User: My target is a PRELI/MSF1 domain-containing protein from Penicillium, and I have a 68-residue minibinder for it.

Target sequence: MKVFSSACTFDYSWDEVSTANWRKYCPWNDKVTHVVGVDTLSRTVDPSTGILRTERLITCNQSVPQWVLTLLGGTTTSHVYEVSYVDPVSKKVTMCSNNLTWSNVLNVRETVTYQPSSIDPSATTQFTQEAKITALCGGWQKIKNKVEEASVERFRENAKIGREGFETVLEMSRRVFGEQRDLEKQKL

Starting binder: MRYRLYLYRLDDDHFILFLIDDDGDDLYEEFEGPLEDVRDIIDYYRDYFGDNLDEYRYYDLRFFRYRF

Structure prediction before any mutation:
């Protein structure tokens, strides 16, 4: 098992981030064109805490060169399972996800959090990300270690791209909806 | 002697190839690189080993790209 950890601060309020998070797979995000389906499996609110729990199935479809499919076989569809918790009292979003496709070959478990940043709690949001990556290659420890190391490196690089994509969603959300909020603030 | 080829795809142009000696259960070749280089290496070993390269596995693991 290898672990990737990352943290950053978005120059957006937690209200902006928690709302925009539901749009991260929208067409504004050109970094997620491989996502072809997002299905809400359940959504419930705990009446005692107000915590919103959402389960989603994320479907990815990616092209594979025909010579790869012909020679090696394989599929062009993959699935990721996601559970999220929105706590409106503590202002915390927690997202836990794992791959369903090839989970017996490579298991990736990700935990993401969004909270108001101590730098400026009303205007900035702290993001944290942790991924636990385990390769399963029978008794082949050398293959396991190499696949885990390369997967952590790829996850690190893709996490940067994912942040760029979400930043675009945040920027577009602010542009489309932020003017109305600013006018409302001025009236208060 | 028999060989197995395992191909892992971690991103659009990021592959890891393992060539395994089936009789010794030992790693013969390990390569990490782009699709074009991997294709050349596969073609080389298919020609070199012929019928002794008799098992292929492909794992497309590109679901990392969308995690945030």
């Amino acid at each position: 098992m290898k672990v990737f950890s990352s943290a950053c601060t978005f120059d957006y309020s937690w209200d902006e981030v928690s709302t925009a998070n539901w749009r991260k797979y929208c067409p504004w995000n050109d970094k997620v064109t491989h996502v072809v389906g997002v299905d809400t499996l359940s959504r419930t609110v705990d009446p005692s805490t107000g915590i919103l729990r959402t389960e989603r199935l994320i479907t990815c479809n990616q092209s594979v060169p025909q010579w790869v499919l012909t020679l090696l076989g394989g599929t062009t569809t993959s699935h990721v399972y996601e559970v999220s918790y929105v706590d409106p009292v503590s202002k915390k979003v927690t997202m836990c996800s794992n791959n369903l496709t090839w989970s017996n070959v490579l298991n990736v478990r990700e935990t993401v959090t969004y909270q108001p940043s101590s730098i400026d709690p009303s205007a900035t949001t702290q993001f944290t990300q942790e991924a636990k990556i385990t390769a399963l290659c029978g008794g082949w420890q050398k293959i396991k270690n190499k696949v885990e190391e390369a997967s952590v490196e790829r996850f690190r690089e893709n996490a940067k791209i994912g942040r760029e994509g979400f930043e675009t969603v945040l920027e577009m959300s602010r542009r489309v909806f932020g003017e109305q909020r600013d006018l409302e603030k001025q009236k208060l | 002697m028999r060989y197995r080829l395992y191909l892992y795809r971690l991103d659009d142009d990021h592959f890891i190839l393992f060539l395994i000696d089936d009789d010794g259960d030992d790693l013969y070749e390990e390569f990490e690189g782009p699709l074009e280089d991997v294709r050349d290496i596969i073609d080389y070993y298919r020609d070199y080993f012929g019928d002794n390269l008799d098992e292929y596995r492909y794992y497309d693991l590109r679901f990392f790209r969308y995690r945030f």

What is the site like?

Expert: It spans helices, strands and loops. The target offers hydrophobic surfaces around Trp67, Val108 and Val147, with charged residues such as Glu110, Lys146 and Arg154 among them. All structures and outcomes here are computed; none of these binders has been made or assayed. Each mutant is compared with the reference, the best design so far.

User: What happens on swapping the binder's tyrosine 66 to glutamate?

Expert: Tyr66 rests against the target's Val32 and His34, hydrogen bonding to the latter. Predicted affinity falls sharply. The mutant cannot be placed reliably on the target, which suggests that a carboxylate is a poor substitute for this ring.

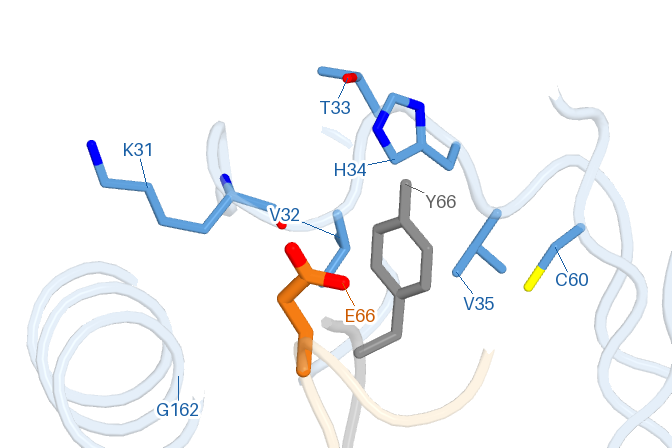
Tyrosine 66 to glutamate near Val32 and His34, with the old side chain gray, the new one orange and target residues blue. Dashes in these pictures mark polar contacts in a single prediction; the text goes by what most predictions agree on, which may be fewer bonds.

User: What about arginine 9 to histidine with tyrosine 59 to valine?

Expert: Arg9 grazes target residues Ser63 to Pro65, while Tyr59 lies against Trp102 and Val105. Predicted affinity falls. Val59 keeps both partners and His9 brushes Pro65, but hydrogen bonds to the target's Arg154 and Asn158 disappear elsewhere. Valine may cover its patch less fully, though either swap could be responsible.

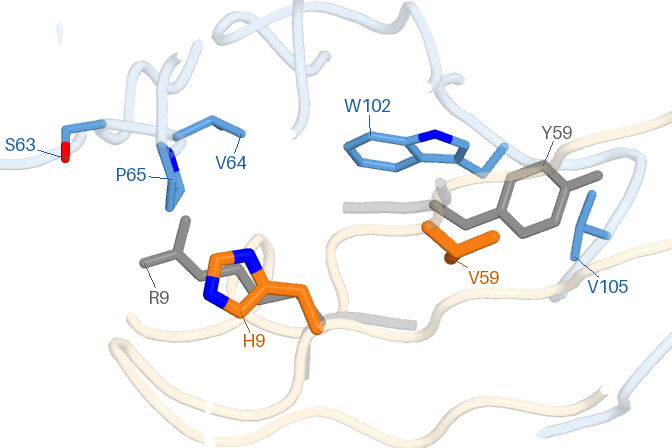
Tyrosine 59 to valine and arginine 9 to histidine, with target Pro65, Trp102 and Val105.

User: And tyrosine 6 to isoleucine with arginine 67 to phenylalanine?

Expert: Tyr6 has no lasting contact. Arg67 hydrogen bonds to the target's Ser97, forms a salt bridge with Glu110 and touches Phe155. Predicted affinity rises, and this mutant becomes the reference. Phe67 contacts those three plus Val80, Asn98, Asn99 and Val108, whereas Ile6 only skims Trp140. A ring filling this partly hydrophobic pocket probably outweighs the lost salt bridge, although neither swap is seen alone.

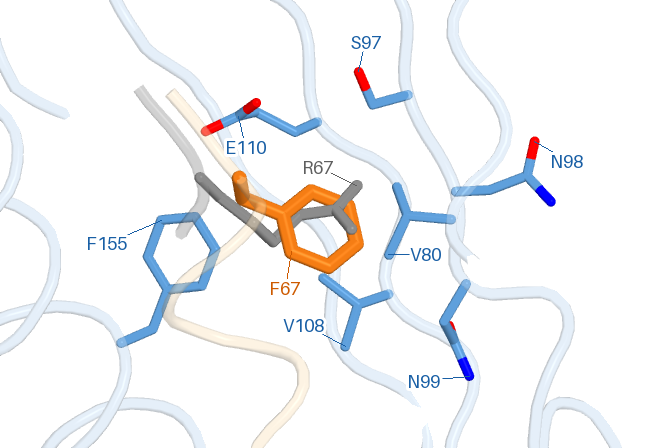
Arginine 67 to phenylalanine among target Val80, Val108, Glu110 and Phe155.

User: How about leucine 35 to alanine, tyrosine 59 to methionine and tyrosine 66 to alanine?

Expert: On the target, Leu35 touches Trp67, and Tyr59 touches Trp102 and Val105. Tyr66 now meets His34, Cys60 and Val80 and hydrogen bonds to Gln62. Predicted affinity falls steeply. The binder shifts; Ala35 keeps Trp67 and Met59 keeps Trp102, but Ala66 hardly reaches anything. Losing that ring is a plausible main cause.

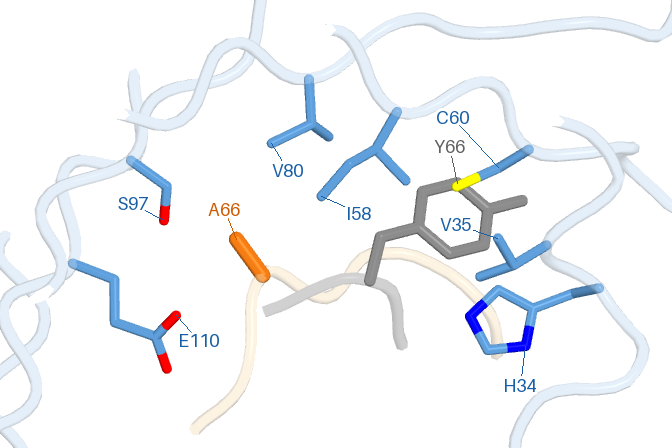
Tyrosine 66 to alanine beside target His34, Cys60 and Val80.

User: What does aspartate 60 to glutamine do alongside arginine 62 to lysine?

Expert: Asp60 makes only glancing contacts, while Arg62 hydrogen bonds to the target's Gln62 and the backbone of Ser63. There is a large fall in predicted affinity. Both new residues touch Gln62, but neither makes those bonds. Lysine keeps the charge, so arginine's spread of hydrogen bond donors may be what matters.

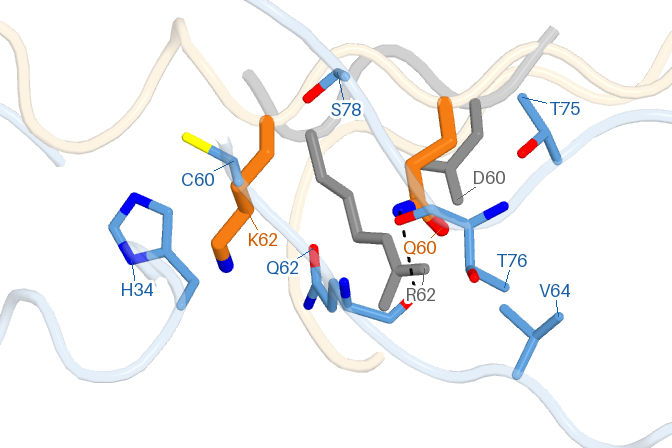
Arginine 62 to lysine and aspartate 60 to glutamine near target His34 and Gln62.

User: And phenylalanine 18 to leucine with aspartate 60 to glutamate?

Expert: Phe18 covers Ile143, Lys146 and Val147 on a target helix; Asp60 brushes Gln62, Val64 and Trp102. Here predicted affinity falls. The binder repositions, with Leu18 against Trp140 and Ile143, and Glu60 against Gln62. The smaller leucine may brace that helix less well.

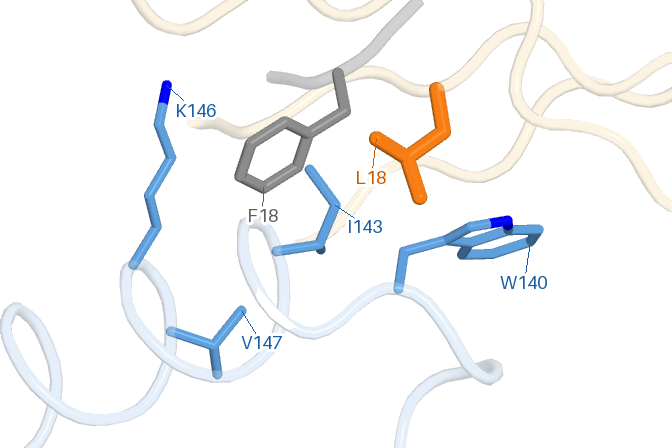
Phenylalanine 18 to leucine with target Trp140, Ile143, Lys146 and Val147.

User: What about arginine 65 to asparagine?

Expert: Arg65, in the binder's second helix, leans on the target's His34. Predicted affinity falls a long way. Asn65 meets Phe155 instead, and the binder's Phe63 loses the target's Asn99. Asparagine is short and a poor helix former, so it may unsettle this closely engaged segment.

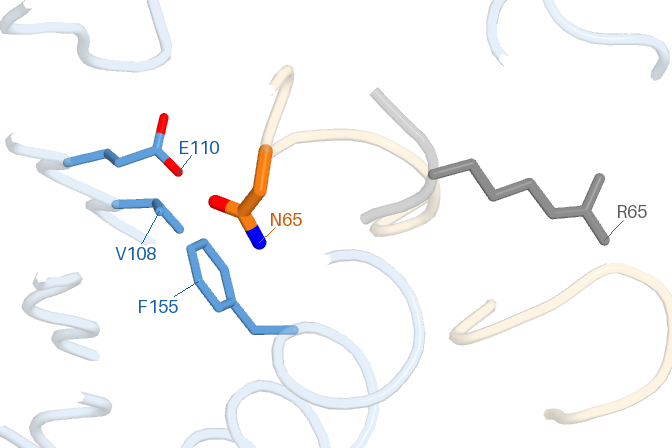
Arginine 65 to asparagine near target Val108, Glu110 and Phe155, with the old binder overlaid on the new pose.

User: And leucine 35 to glutamate?

Expert: Leu35, in the binder's first helix, sits against the target's Trp67. Predicted affinity falls. Glu35 keeps that contact and adds a hydrogen bond to it, which perhaps fails to repay the cost of partly burying a charge.

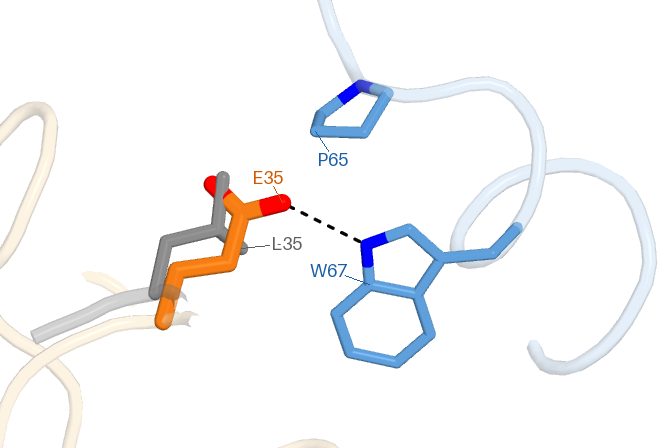
Leucine 35 to glutamate beside target Pro65 and Trp67.

User: What follows from phenylalanine 63 to lysine?

Expert: Phe63 nestles against the target's Asn99, Leu106 and Val108. Predicted affinity falls drastically, and no dependable binding arrangement emerges. This largely nonpolar strand surface probably cannot accommodate a charge in place of the ring.

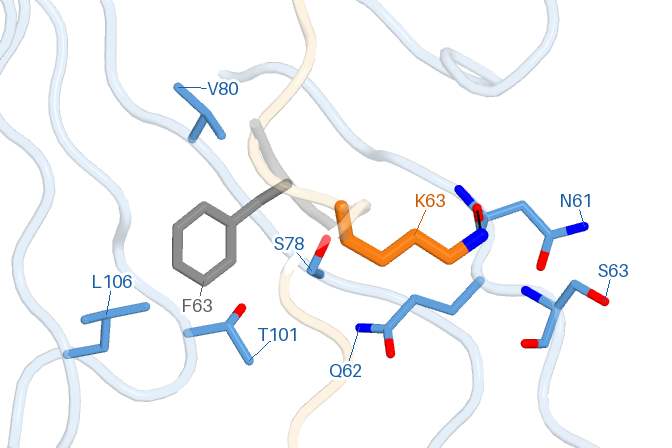
Phenylalanine 63 to lysine near target Val80, Thr101 and Leu106.

User: How about arginine 39 to lysine, phenylalanine 64 to tryptophan and phenylalanine 67 to tyrosine?

Expert: Arg39 touches the target's Trp67, Phe64 reaches from Leu106 and Val108 to the helix bearing Phe155, and Phe67 fills the pocket by Ser97. The combination makes predicted affinity fall. Lys39 retains Trp67, but Trp64 keeps only Leu106 and Phe155, and Tyr67 only Val80 and Glu110. Larger, more polar rings seem to fit less snugly, though their separate effects are unknown.

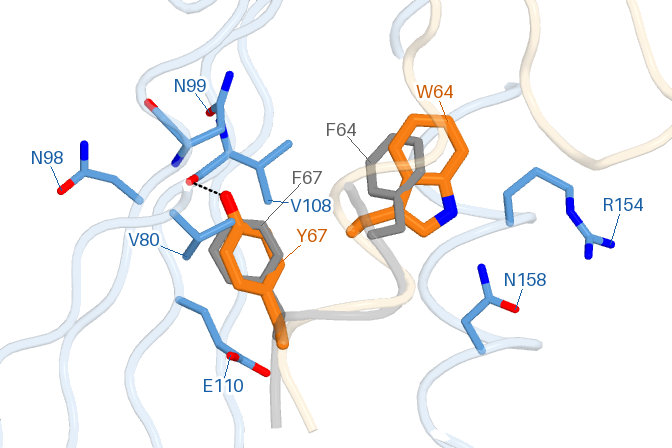
Phenylalanine 67 to tyrosine and phenylalanine 64 to tryptophan near target Val80, Glu110 and Arg154.

User: And leucine 10 to phenylalanine, leucine 35 to glutamate and aspartate 54 to tyrosine?

Expert: Leu10 touches the target's Ala150, Leu35 touches Trp67, and Asp54 has no regular partner. Predicted affinity rises, so all three swaps enter the reference. Phe10 spreads over Val147, Ala150 and Ser151, Glu35 meets Pro65 and bonds to Trp67, and Tyr54 stays unengaged. Since Glu35 alone was unfavorable, the likeliest contributor is Phe10, whose broad ring suits a helix face of small side chains.

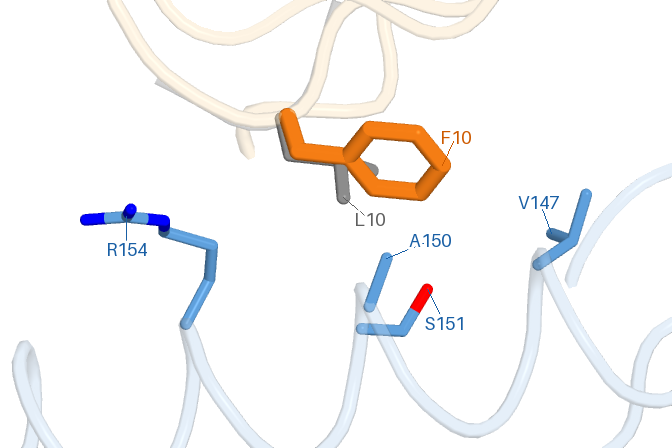
Leucine 10 to phenylalanine against target Val147, Ala150, Ser151 and Arg154.

User: What about arginine 57 to glutamate?

Expert: Arg57, on the binder's fourth strand, just grazes the target's Leu72. Predicted affinity rises, and the swap is carried forward. Glu57 has no persistent target partner, so the contacts don't explain the gain.

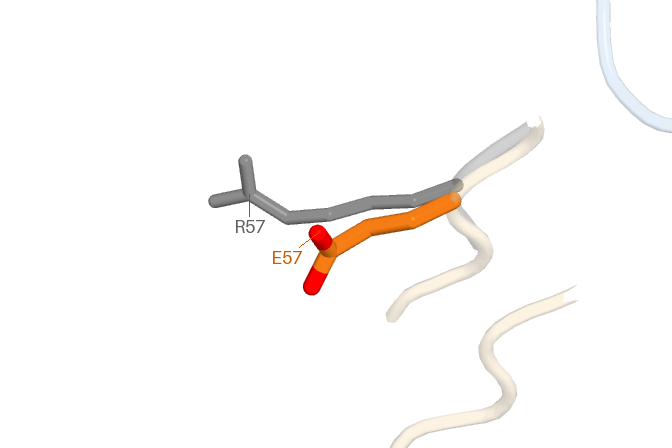
Arginine 57 to glutamate, with no target residue close enough to draw.

User: How do arginine 4 to glutamate, leucine 27 to phenylalanine and tyrosine 66 to tryptophan fare?

Expert: Arg4 skims the target's Trp140, Leu27 touches Lys142, and Tyr66 sits among His34, Cys60 and Val80, bonded to Gln62. Predicted affinity falls heavily. Glu4 and Phe27 make no stable contact; Trp66 stays in the pocket and reaches Ser78 and Tyr25, but loses Gln62. Tryptophan may be too bulky here, though the other swaps could share the blame.

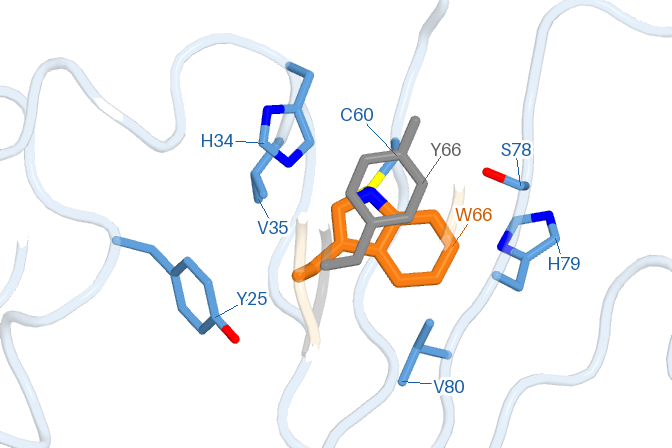
Tyrosine 66 to tryptophan among target Tyr25, His34, Cys60, Ser78 and Val80.

User: And tyrosine 8 to phenylalanine with histidine 14 to arginine?

Expert: Tyr8 lies on the target's Ile143 and Val147, and His14 hydrogen bonds to Arg154. Predicted affinity falls for this pair. Phe8 keeps only Val147, while Arg14 leaves Arg154 for a salt bridge with Glu157. Repulsion between the two arginines may contribute.

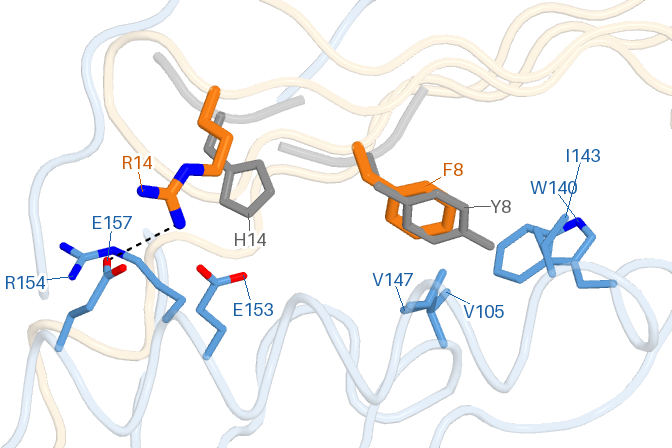
Tyrosine 8 to phenylalanine and histidine 14 to arginine near target Val147, Arg154 and Glu157.

User: What about arginine 4 to glycine, glutamate 32 to aspartate and phenylalanine 64 to tryptophan?

Expert: Arg4 brushes the target's Trp140, Glu32 pairs with Lys146, and Phe64 contacts Leu106, Val108, Ser151, Arg154 and Phe155. Predicted affinity falls sharply. Gly4 and Asp32 are disengaged, and Trp64 touches just Arg154 and Asn158. Tryptophan again appears to fit poorly, while the broken salt bridge and a flexible glycine in a strand may add to the cost.

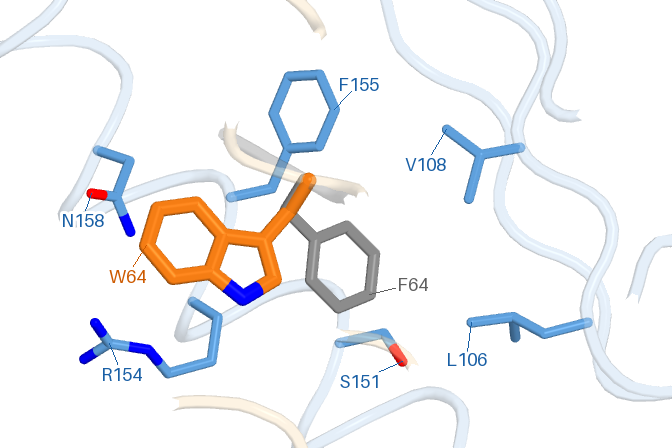
Phenylalanine 64 to tryptophan with target Leu106, Val108, Arg154 and Asn158.

User: And tyrosine 56 to glycine?

Expert: Tyr56 rests on the target's Leu72. Predicted affinity falls. Gly56 scarcely reaches that leucine, so the swap probably sacrifices hydrophobic cover and may loosen the binder's fourth strand.

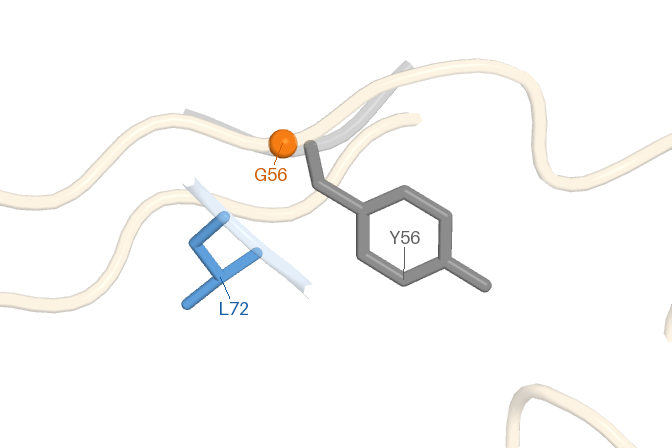
Tyrosine 56 to glycine beside target Leu72.

User: What happens with phenylalanine 10 to leucine and arginine 62 to aspartate?

Expert: Phe10 spans the target helix from Val147 to Arg154, and Arg62 bonds to Gln62 and Ser63. The fall in predicted affinity is large. Leu10 covers only Ala150, with a backbone hydrogen bond to Arg154, and Asp62 trades the loop bonds for a salt bridge with Arg154. Both losses plausibly matter, in line with earlier mutants at these positions.

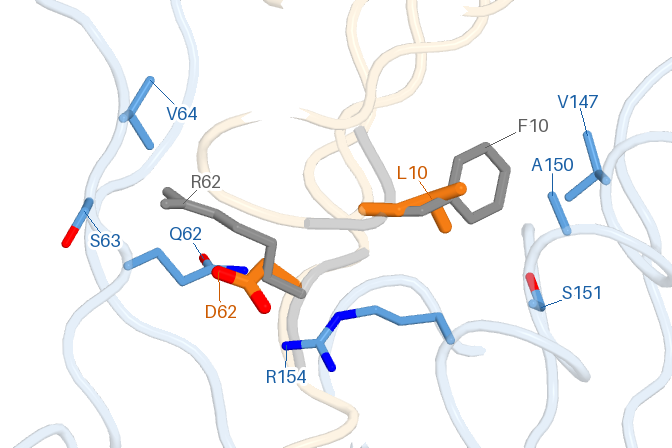
Phenylalanine 10 to leucine and arginine 62 to aspartate near target Gln62, Ser63, Ala150 and Arg154.

User: And aspartate 11 to glutamate with tyrosine 66 to histidine?

Expert: Asp11 forms a salt bridge with the target's Arg154, and Tyr66 occupies the pocket by His34 and Gln62. Predicted affinity is essentially unchanged, so the reference stays. Glu11 touches Arg154 without the bridge. His66 keeps His34, Cys60 and Val80 and hydrogen bonds to His34 and Ser78, suggesting that another modest polar ring can serve here.

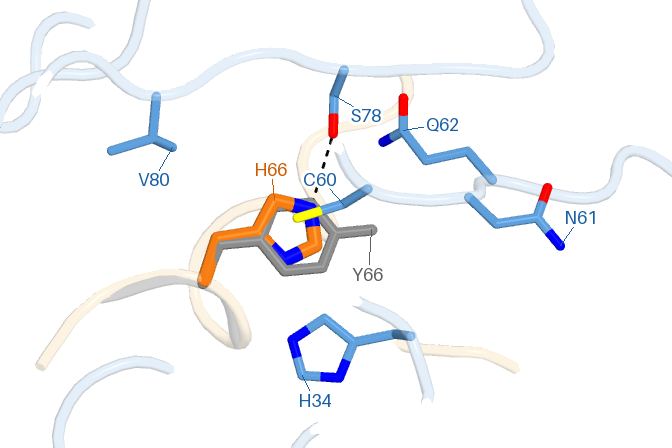
Tyrosine 66 to histidine among target His34, Cys60, Ser78 and Val80.

User: Which design is best overall, and what does this target want?

Expert: The best carries Ile6, Phe10, Glu35, Tyr54, Glu57 and Phe67, and its predicted affinity is far above the starting binder's.

Final binder: MRYRLILYRFDDDHFILFLIDDDGDDLYEEFEGPEEDVRDIIDYYRDYFGDNLYEYEYYDLRFFRYFF

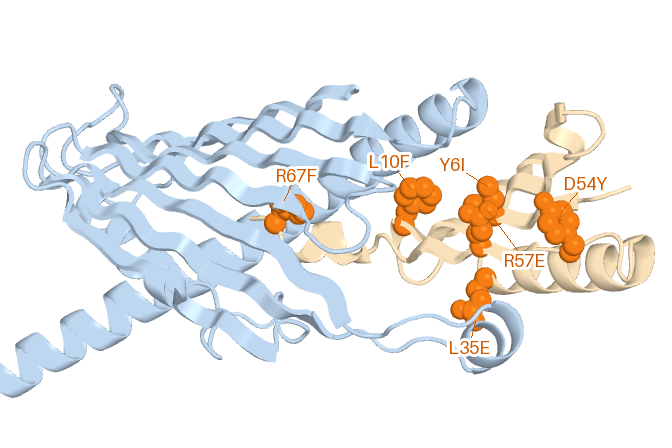
The final complex, with the target pale blue, the binder pale orange and side chains that differ from the start as orange spheres.

The predictions favor an aromatic binder tail: phenylalanines at 63, 64 and 67 around the target's Val108, and a hydrogen-bonding ring, tyrosine or histidine, at 66. Arginine is preferred at 62, bonding to the target's Gln62 loop, and at 65, beside its His34. On the binder's sheet, the favored design lays Tyr8, Phe10 and Phe18 along the target's Val147 helix, with His14 and Glu32 meeting that helix's basic residues, while Tyr56 and Tyr59 cover other hydrophobic patches. Glutamate is favored over arginine at 57 for reasons the contacts leave open.

The predictions argue against lysine at 63, glutamate at 66, asparagine at 65 and glycine at 56. Less directly, from combined swaps, they discourage shrinking the rings at 10, 18 and 59, stripping the ring from 66, or enlarging those at 64, 66 and 67.